A phenylalanine, the only one in the site, sits on a strand of YoeB, a putative mRNA interferase from Mucilaginibacter. The site spans strands, helices and loops of this target, and the binder is a nanobody (VHH). All complexes here are modelled, and the binding outcomes are predictions drawn from them, not measurements.

Target sequence: MEVIYRIIFYKEAQKDIEHWQKSGNKQAIKKISDIVEALQRNPYSKSPGDPEKLKYTDGYSRRIDRKNRITYEINDMAKEVIIFSMRGHYDDK

Starting nanobody: QVQLQESGGGLVQAGGSLRLSCAASGSTISDYVLGWYRQAPGKQRELVAHSLSDGRTNYADSVKGRFTISRDNAKNTVYLQMNSLKPEDTAVYYCNAFRIPPSFKQEDYWGQGTQVTVSS

Here is the predicted structure of the unmutated complex.
Amino acid sequence: MEVIYRIIFYKEAQKDIEHWQKSGNKQAIKKISDIVEALQRNPYSKSPGDPEKLKYTDGYSRRIDRKNRITYEINDMAKEVIIFSMRGHYDDK
Amino acid sequence: QVQLQESGGGLVQAGGSLRLSCAASGSTISDYVLGWYRQAPGKQRELVAHSLSDGRTNYADSVKGRFTISRDNAKNTVYLQMNSLKPEDTAVYYCNAFRIPPSFKQEDYWGQGTQVTVSS
């Protein structure tokens, strides 16, 4: 039985949502939606977005497109995923 | 905007039962993921149970078989039936209603909490 995680968009991620909505980039918006849905059902799933554990933090990333990733942390006890950003790069693998 | 108000907490002996209620106002709850969370002093808040909008439920391992979440969309209310209570269940219990609409403007509402104290 799948567990549902609450998704929390921190302030930078909220700004990134506005950016994507204004951009009209339907492919990126769809990819973000697919990733968010996957995180809600199982944040440890292997797809979509090629999940990677971040090297310098306790978080993870998933790829939106060639230039942009979603970064997030998982709180298993509270069943929450905190999304920090959805634009640009952070430290690579 | 949704307001949530918990009730039904109190002091109960180990092995006893309590039924928590969470009344929602301001909007209907039928499209929300509804949940009960708890937080004991000095501990991180943890999930107790979810009721999904499609009727599926999920429970923390520590409460499976003892607790039952249910919702009544007509009364705009979610419940937590707690049976076979243990001292480890002592905490403030919070009701939560959560939804991410297609606009990604998340809706995440919390009640003020109700204390449950289970004596040995």
């Amino acid at each position: 039985m799948e567990v549902i995680y609450r998704i929390i968009f921190y302030k930078e991620a909220q700004k990134d949502i506005e950016h994507w909505q204004k951009s009209g980039n339907k492919q990126a918006i769809k990819k973000i939606s697919d990733i968010v849905e996957a995180l809600q059902r199982n944040p440890y799933s292997k797809s979509p977005g090629d999940p990677e554990k971040l090297k310098y933090t306790d978080g993870y990333s998933r790829r939106i497109d060639r230039k942009n990733r979603i970064t997030y942390e998982i709180n298993d006890m509270a069943k929450e995923v905190i999304i920090f950003s959805m634009r640009g790069h952070y430290d690579d693998k | 905007q949704v307001q949530l108000q918990e009730s039904g907490g109190g002091l109960v002996q180990a092995g006893g039962s309590l039924r928590l209620s969470c009344a929602a106002s301001g909007s209907t709850i039928s499209d929300y993921v509804l949940g009960w969370y708890r937080q004991a002093p000095g501990k991180q808040r943890e999930l107790v149970a979810h009721s999904l909008s499609d009727g599926r439920t999920n429970y923390a391992d520590s409460v499976k078989g003892r607790f039952t979440i249910s919702r009544d969309n007509a009364k705009n209310t979610v419940y937590l039936q707690m049976n076979s209570l243990k001292p480890e269940d002592t905490a403030v219990y919070y009701c939560n209603a959560f939804r991410i609409p297609p606009s990604f403007k998340q809706e995440d509402y919390w009640g003020q909490g109700t204390q449950v104290t289970v004596s040995s």

Numbering runs sequentially along each chain, without an antibody scheme. Each trial mutates the current lead, the best design so far, and is compared with it.

Trial 1 is Ile100Leu, in the binder's CDR3, and with it in place, predicted binding rises. The starting design has no reliable placement on the target, whereas Leu100 rests against the target's strand residues Ile7 and Phe9. Leucine is as hydrophobic as isoleucine but branches farther from the backbone, which may suit this surface better. The variant becomes the current lead.

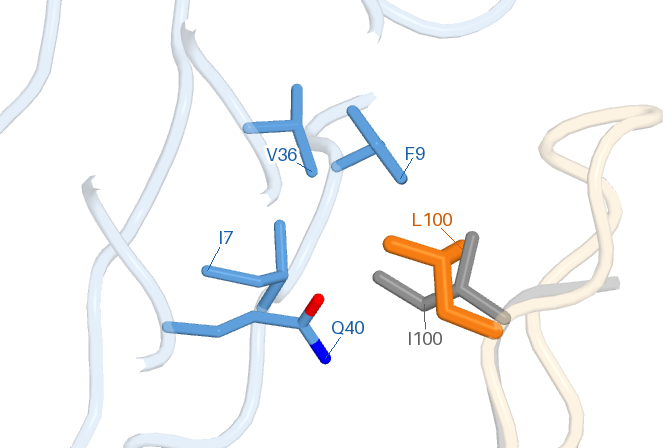
Ile100Leu, with the old side chain in gray, the new one in orange, and target Ile7, Phe9, Val36 and Gln40 in blue. Dashes in these pictures mark polar contacts in a single prediction; the text follows the consensus of the predictions, so the two can differ.

Trial 2, His50Trp/Arg56Phe/Leu100Met, likely disfavors complex formation strongly. In the lead's CDR2, His50 lies against target Ile4 and hydrogen-bonds to its backbone, while Arg56 forms a salt bridge with target Glu2. The mutations remove that charge, enlarge residue 50 and put a more flexible chain at 100. The variant cannot be placed with confidence, and the three effects cannot be separated.

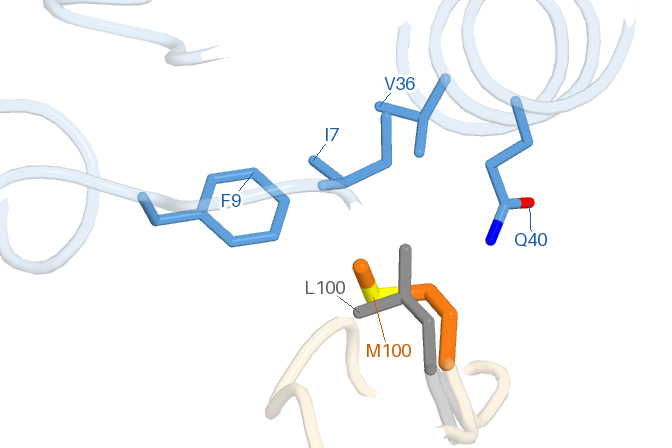
Leu100Met beside target Ile7, Phe9, Val36 and Gln40.

With Phe98Arg introduced in trial 3, the binder's predicted affinity for the target falls sharply. Phe98, in CDR3, packs against target Arg6 and Ile7, and the mutant has no dependable pose. Losing the ring while bringing a positive charge close to the target's arginine is a plausible cause.

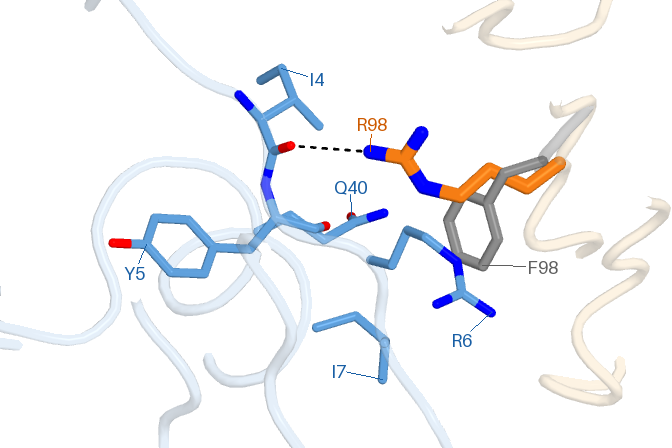
Phe98Arg with target Ile4, Tyr5, Arg6, Ile7 and Gln40.

Trial 4 puts Phe104Trp in place, and computed binding falls. The binder's Phe104, also in CDR3, occupies a largely hydrophobic patch formed by target Phe9 and the helical residues Ile17, Ile32, Ser33 and Val36. Tryptophan may be too bulky for it, though the resulting model is too uncertain to show a clash.

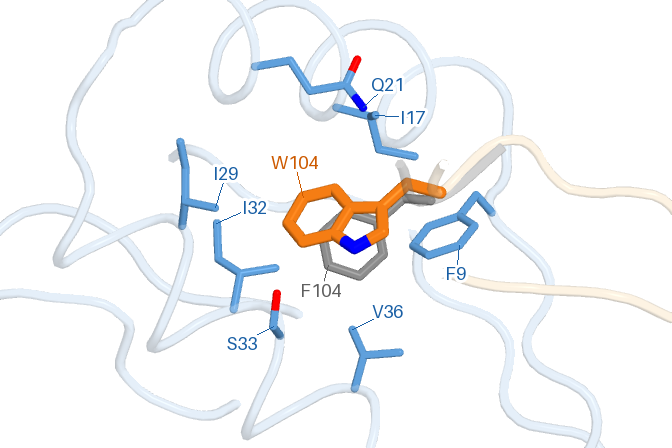
Phe104Trp among target residues including Phe9, Ile17, Ile32, Ser33 and Val36.

Trial 5, Leu100Asn, likely disfavors complex formation. Asparagine is close to leucine in size, but its polar amide is presumably a poor partner for target Ile7 and Phe9, whose side chains offer no hydrogen bonds. No clear binding mode emerges.

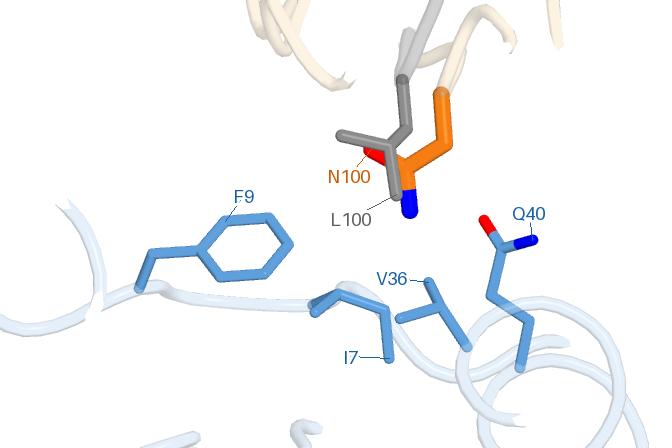
Leu100Asn next to target Ile7, Phe9, Val36 and Gln40.

With Leu100Lys introduced in trial 6, modelled affinity falls, and the binder's position is again unresolved. Lysine has a long hydrocarbon stem, but its charged tip prefers water, which probably makes it a poor substitute for leucine against target Ile7 and Phe9.

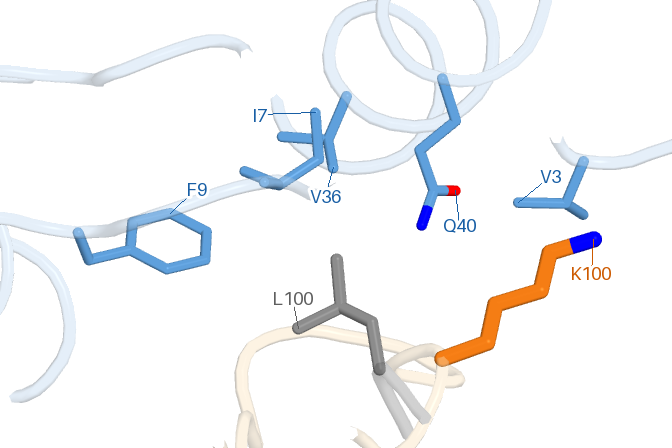
Leu100Lys with target Val3, Ile7, Phe9, Val36 and Gln40.

Trial 7 puts Arg56Gly/Phe104Met/Asp108Tyr in place, and predicted binding drops steeply. The binder gives up the charges that pair Arg56 with target Glu2 and CDR3's Asp108 with target Arg6, along with the ring in the hydrophobic patch. Any of these losses could matter, and there is no trustworthy pose to help tell them apart.

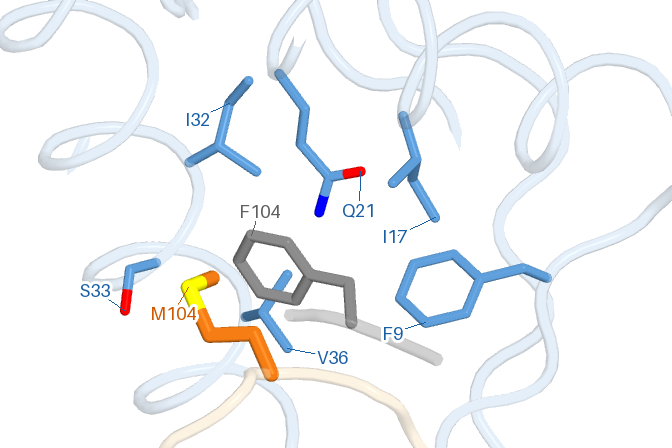
Phe104Met, laid onto the earlier design's pose, with target Phe9, Ile17, Gln21, Ile32, Ser33 and Val36.

Trial 8, Asn96Asp, likely disfavors complex formation by a wide margin. Asn96, at the base of CDR3, only grazes target Arg6. A carboxylate there might seem a natural partner for the arginine, yet the variant has no settled placement. The contacts do not explain so large a loss.

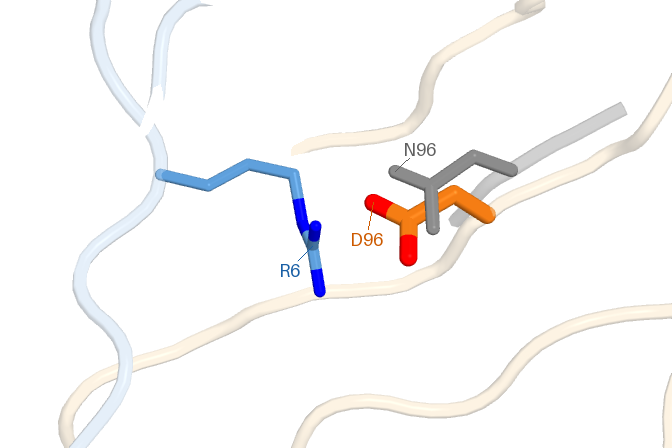
Asn96Asp and target Arg6.

With Arg56Asn introduced in trial 9, expected affinity falls. Asparagine is short and neutral, so it cannot reproduce the binder's salt bridge to target Glu2, and the pose becomes uncertain. Because Arg56 changes alone here, the result suggests that this charge pair contributes in its own right.

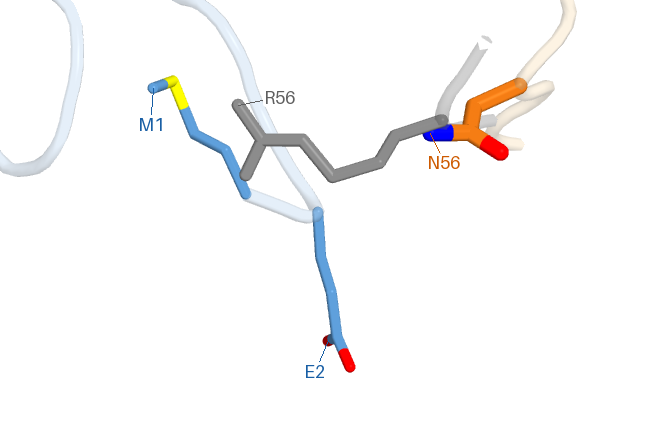
Arg56Asn near target Met1 and Glu2.

Trial 10 puts Asp108Trp in place, and computed binding falls a long way. A large neutral ring replaces the carboxylate that pairs with target Arg6, leaving no convincing complex. Tryptophan can stack on arginine, but here that apparently does not substitute for the salt bridge, or the ring does not fit.

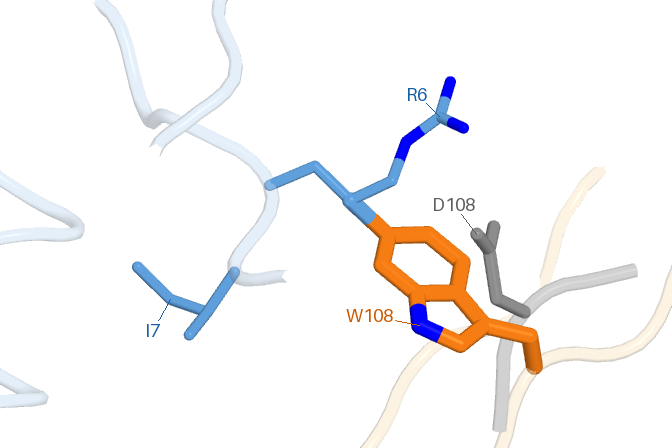
Asp108Trp with target Arg6 and Ile7.

Trial 11, Phe98Leu/Leu100Tyr/Gln106Asn, likely disfavors complex formation strongly. All three CDR3 positions lie along one target strand in the lead: Phe98 on Arg6 and Ile7, Leu100 on Ile7 and Phe9, and Gln106 on Phe9. The variant's contacts cannot be read reliably, and no single mutation can be blamed. The current lead still carries only Ile100Leu.

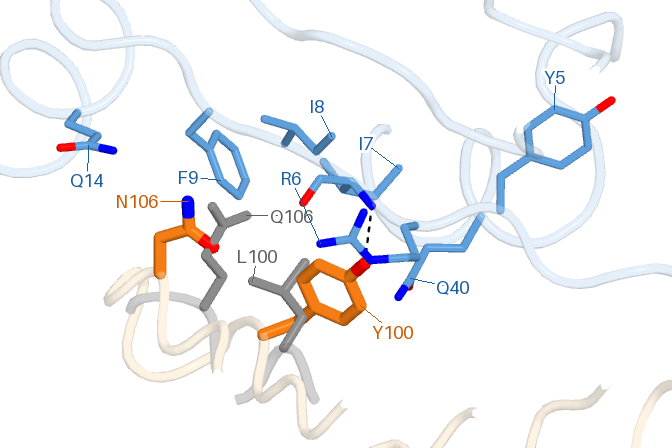
Leu100Tyr and Gln106Asn with target residues including Arg6, Ile7, Phe9 and Gln40.

With Phe98Tyr introduced in trial 12, predicted affinity rises sharply. Tyr98 keeps the packing against target Arg6 and Ile7 and adds a hydrogen bond to the Ile7 backbone. Elsewhere, the binder's framework Tyr37 gains contact with target Ala78. The added hydroxyl probably anchors the ring to the strand without sacrificing its fit. This variant becomes the current lead.

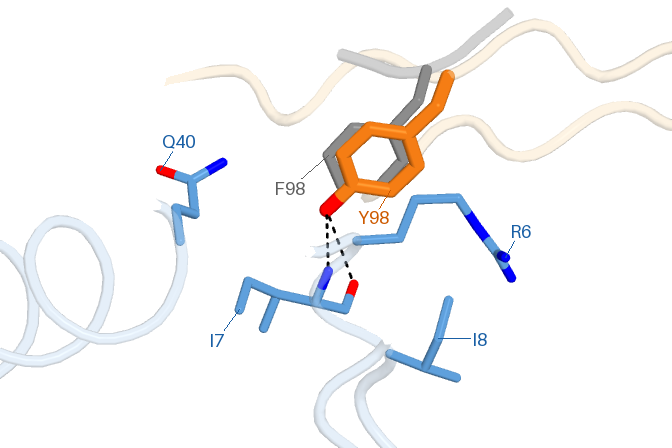
Phe98Tyr beside target Arg6, Ile7, Ile8 and Gln40.

Trial 13 puts Leu100Tyr/Ser103Gly/Gln106Val in place, and modelled binding rises. Residue 100 stays on target Phe9 but exchanges Ile7 for the helical Val36 and Gln40. Gly103 keeps serine's backbone hydrogen bond to target Gln21, and Val106, like the glutamine before it, touches Phe9.

The wider interface shifts too. Relative to the lead, binder His50 picks up target Val3 and Ile4, and Arg56 regains its salt bridge to Glu2. Binder Tyr37, Tyr98 and Phe104 lose packing against Ala78, Ile7 and Val36, respectively. The gain belongs to the three mutations together, and all pass into the current lead. Leu100Tyr also appears in trial 11, so a mutation in a losing combination can still be part of a winning one.

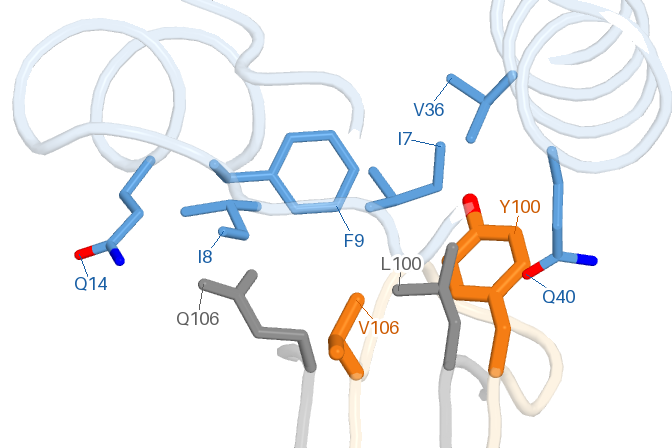
Leu100Tyr and Gln106Val with target residues including Ile7, Phe9, Val36 and Gln40.

Trial 14, Asn96Phe/Tyr100Met/Phe104Lys, likely disfavors complex formation severely. In the lead, Phe104 sits among target Phe9, Ile17, Ile29, Ile32 and Ser33, where burying a lysine should be costly. However, the variant also adds bulk near target Arg6 and removes the ring at 100. With no credible pose, the cause remains open.

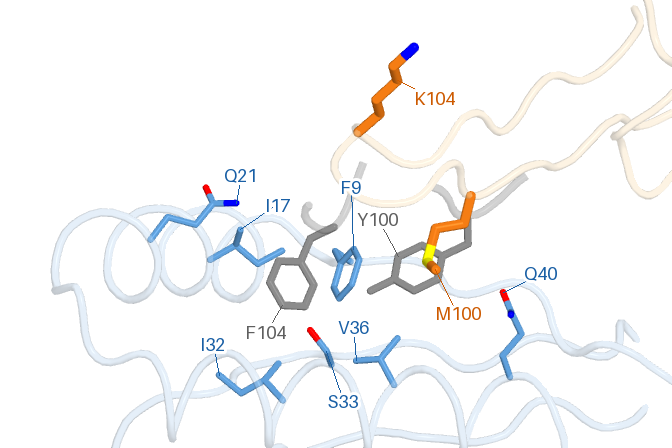
Tyr100Met and Phe104Lys, laid onto the earlier design's pose, with target residues including Phe9, Ile17, Ile32, Val36 and Gln40.

With Gly103Ala/Phe104Trp/Asp108Glu introduced in trial 15, computed affinity falls steeply. Each mutation looks conservative, but each enlarges a binder residue in contact with the target: 103 at Gln21, 104 in the hydrophobic patch and 108 at Arg6. The complex is no longer well defined. Phe104Trp is unfavorable alone in trial 4 and may contribute here, while the other two are not isolated.

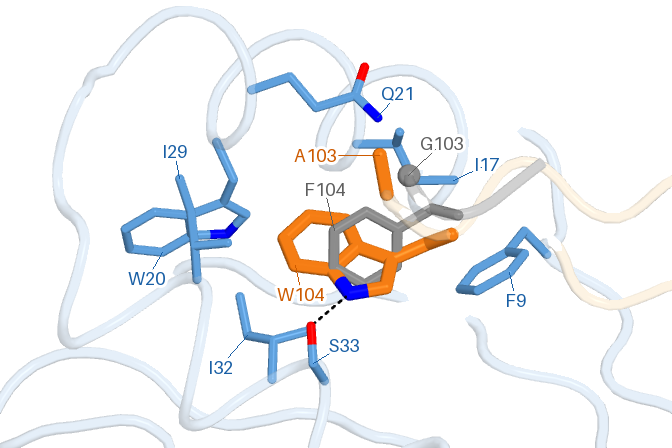
Phe104Trp and Gly103Ala with target residues including Phe9, Ile17, Trp20, Gln21 and Ile32.

Trial 16 puts Gly103Phe in place, and predicted binding falls sharply. The backbone hydrogen bond to target Gln21 gives way to a glancing contact, and binder Tyr37 loses a hydrogen bond to target Arg6. Serine and glycine both support the Gln21 bond, so a small residue at 103 probably lets the loop approach the helix.

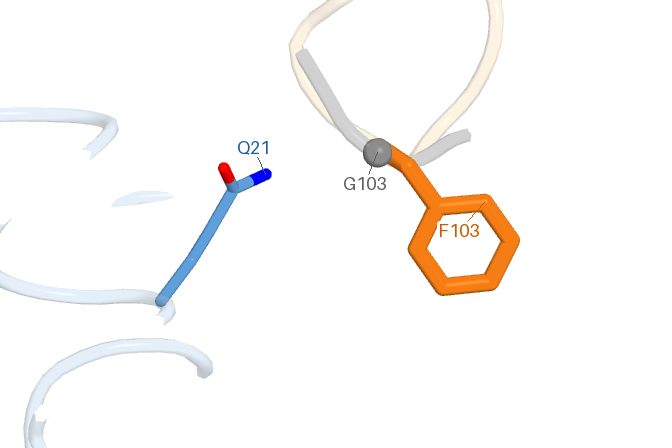
Gly103Phe and target Gln21.

Trial 17, Asn96Ile, likely disfavors complex formation strongly. Ile96 packs against target Arg6, which asparagine only brushes. Binder Tyr100 gains contact with target Ile7, and Tyr37 trades its hydrogen bond to Arg6 for packing on target Ala78 and a bond to its backbone. Meanwhile, His50 leaves target Val3, and Tyr98 loses its bond to the Ile7 backbone. The extra packing apparently fails to repay the disturbed hydrogen bonds, and the lead stands.

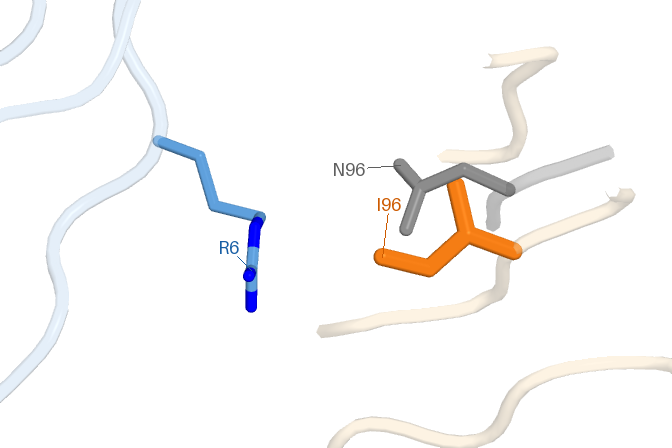
Asn96Ile and target Arg6.

The best design overall comes from trial 13 and differs from the start by Phe98Tyr/Ile100Tyr/Ser103Gly/Gln106Val. Its predicted binding is far better than that of the starting nanobody, although the interface is modelled with only moderate confidence.

Final nanobody: QVQLQESGGGLVQAGGSLRLSCAASGSTISDYVLGWYRQAPGKQRELVAHSLSDGRTNYADSVKGRFTISRDNAKNTVYLQMNSLKPEDTAVYYCNAYRYPPGFKVEDYWGQGTQVTVSS

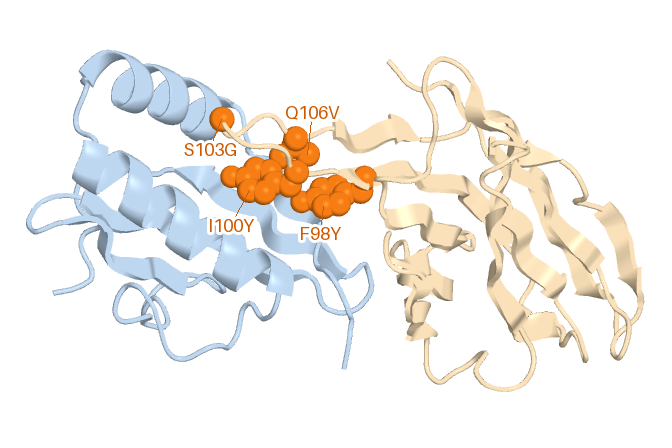
The whole final complex, with the target in pale blue, the binder in pale orange and the side chains that differ from the start as orange spheres.

Against this target, the predictions favor a CDR3 that surrounds target Phe9 with aromatic and nonpolar side chains. Phenylalanine at 104 reaches the helical isoleucines and is preferred to tryptophan. Position 100 takes leucine, or tyrosine in company with Gly103 and Val106. Tyrosine at 98 gives the clearest single gain, combining ring packing on target Arg6 with hydrogen bonds to Gln40 and the Ile7 backbone. A small residue at 103 preserves the backbone bond to target Gln21.

Around this core, the models favor complementary charges, with binder Asp108 facing target Arg6 and Arg56 facing Glu2. In CDR2, His50, Leu52 and Asn58 cover target Glu2 through Ile4. The framework also takes part, though no trial tests it: Tyr37 and Trp110 meet target Arg6, Glu46 and Leu47 meet Met77, and Arg45 pairs with Glu80 despite lying near the like charge of Arg6.

The predictions argue against removing the charges at binder positions 56 and 108, placing arginine at 98, using asparagine or lysine at 100, or adding a bulky ring at 103 or a larger one at 104. They also favor keeping Asn96, where both a charged and a hydrophobic replacement are costly even though the asparagine itself scarcely meets the target.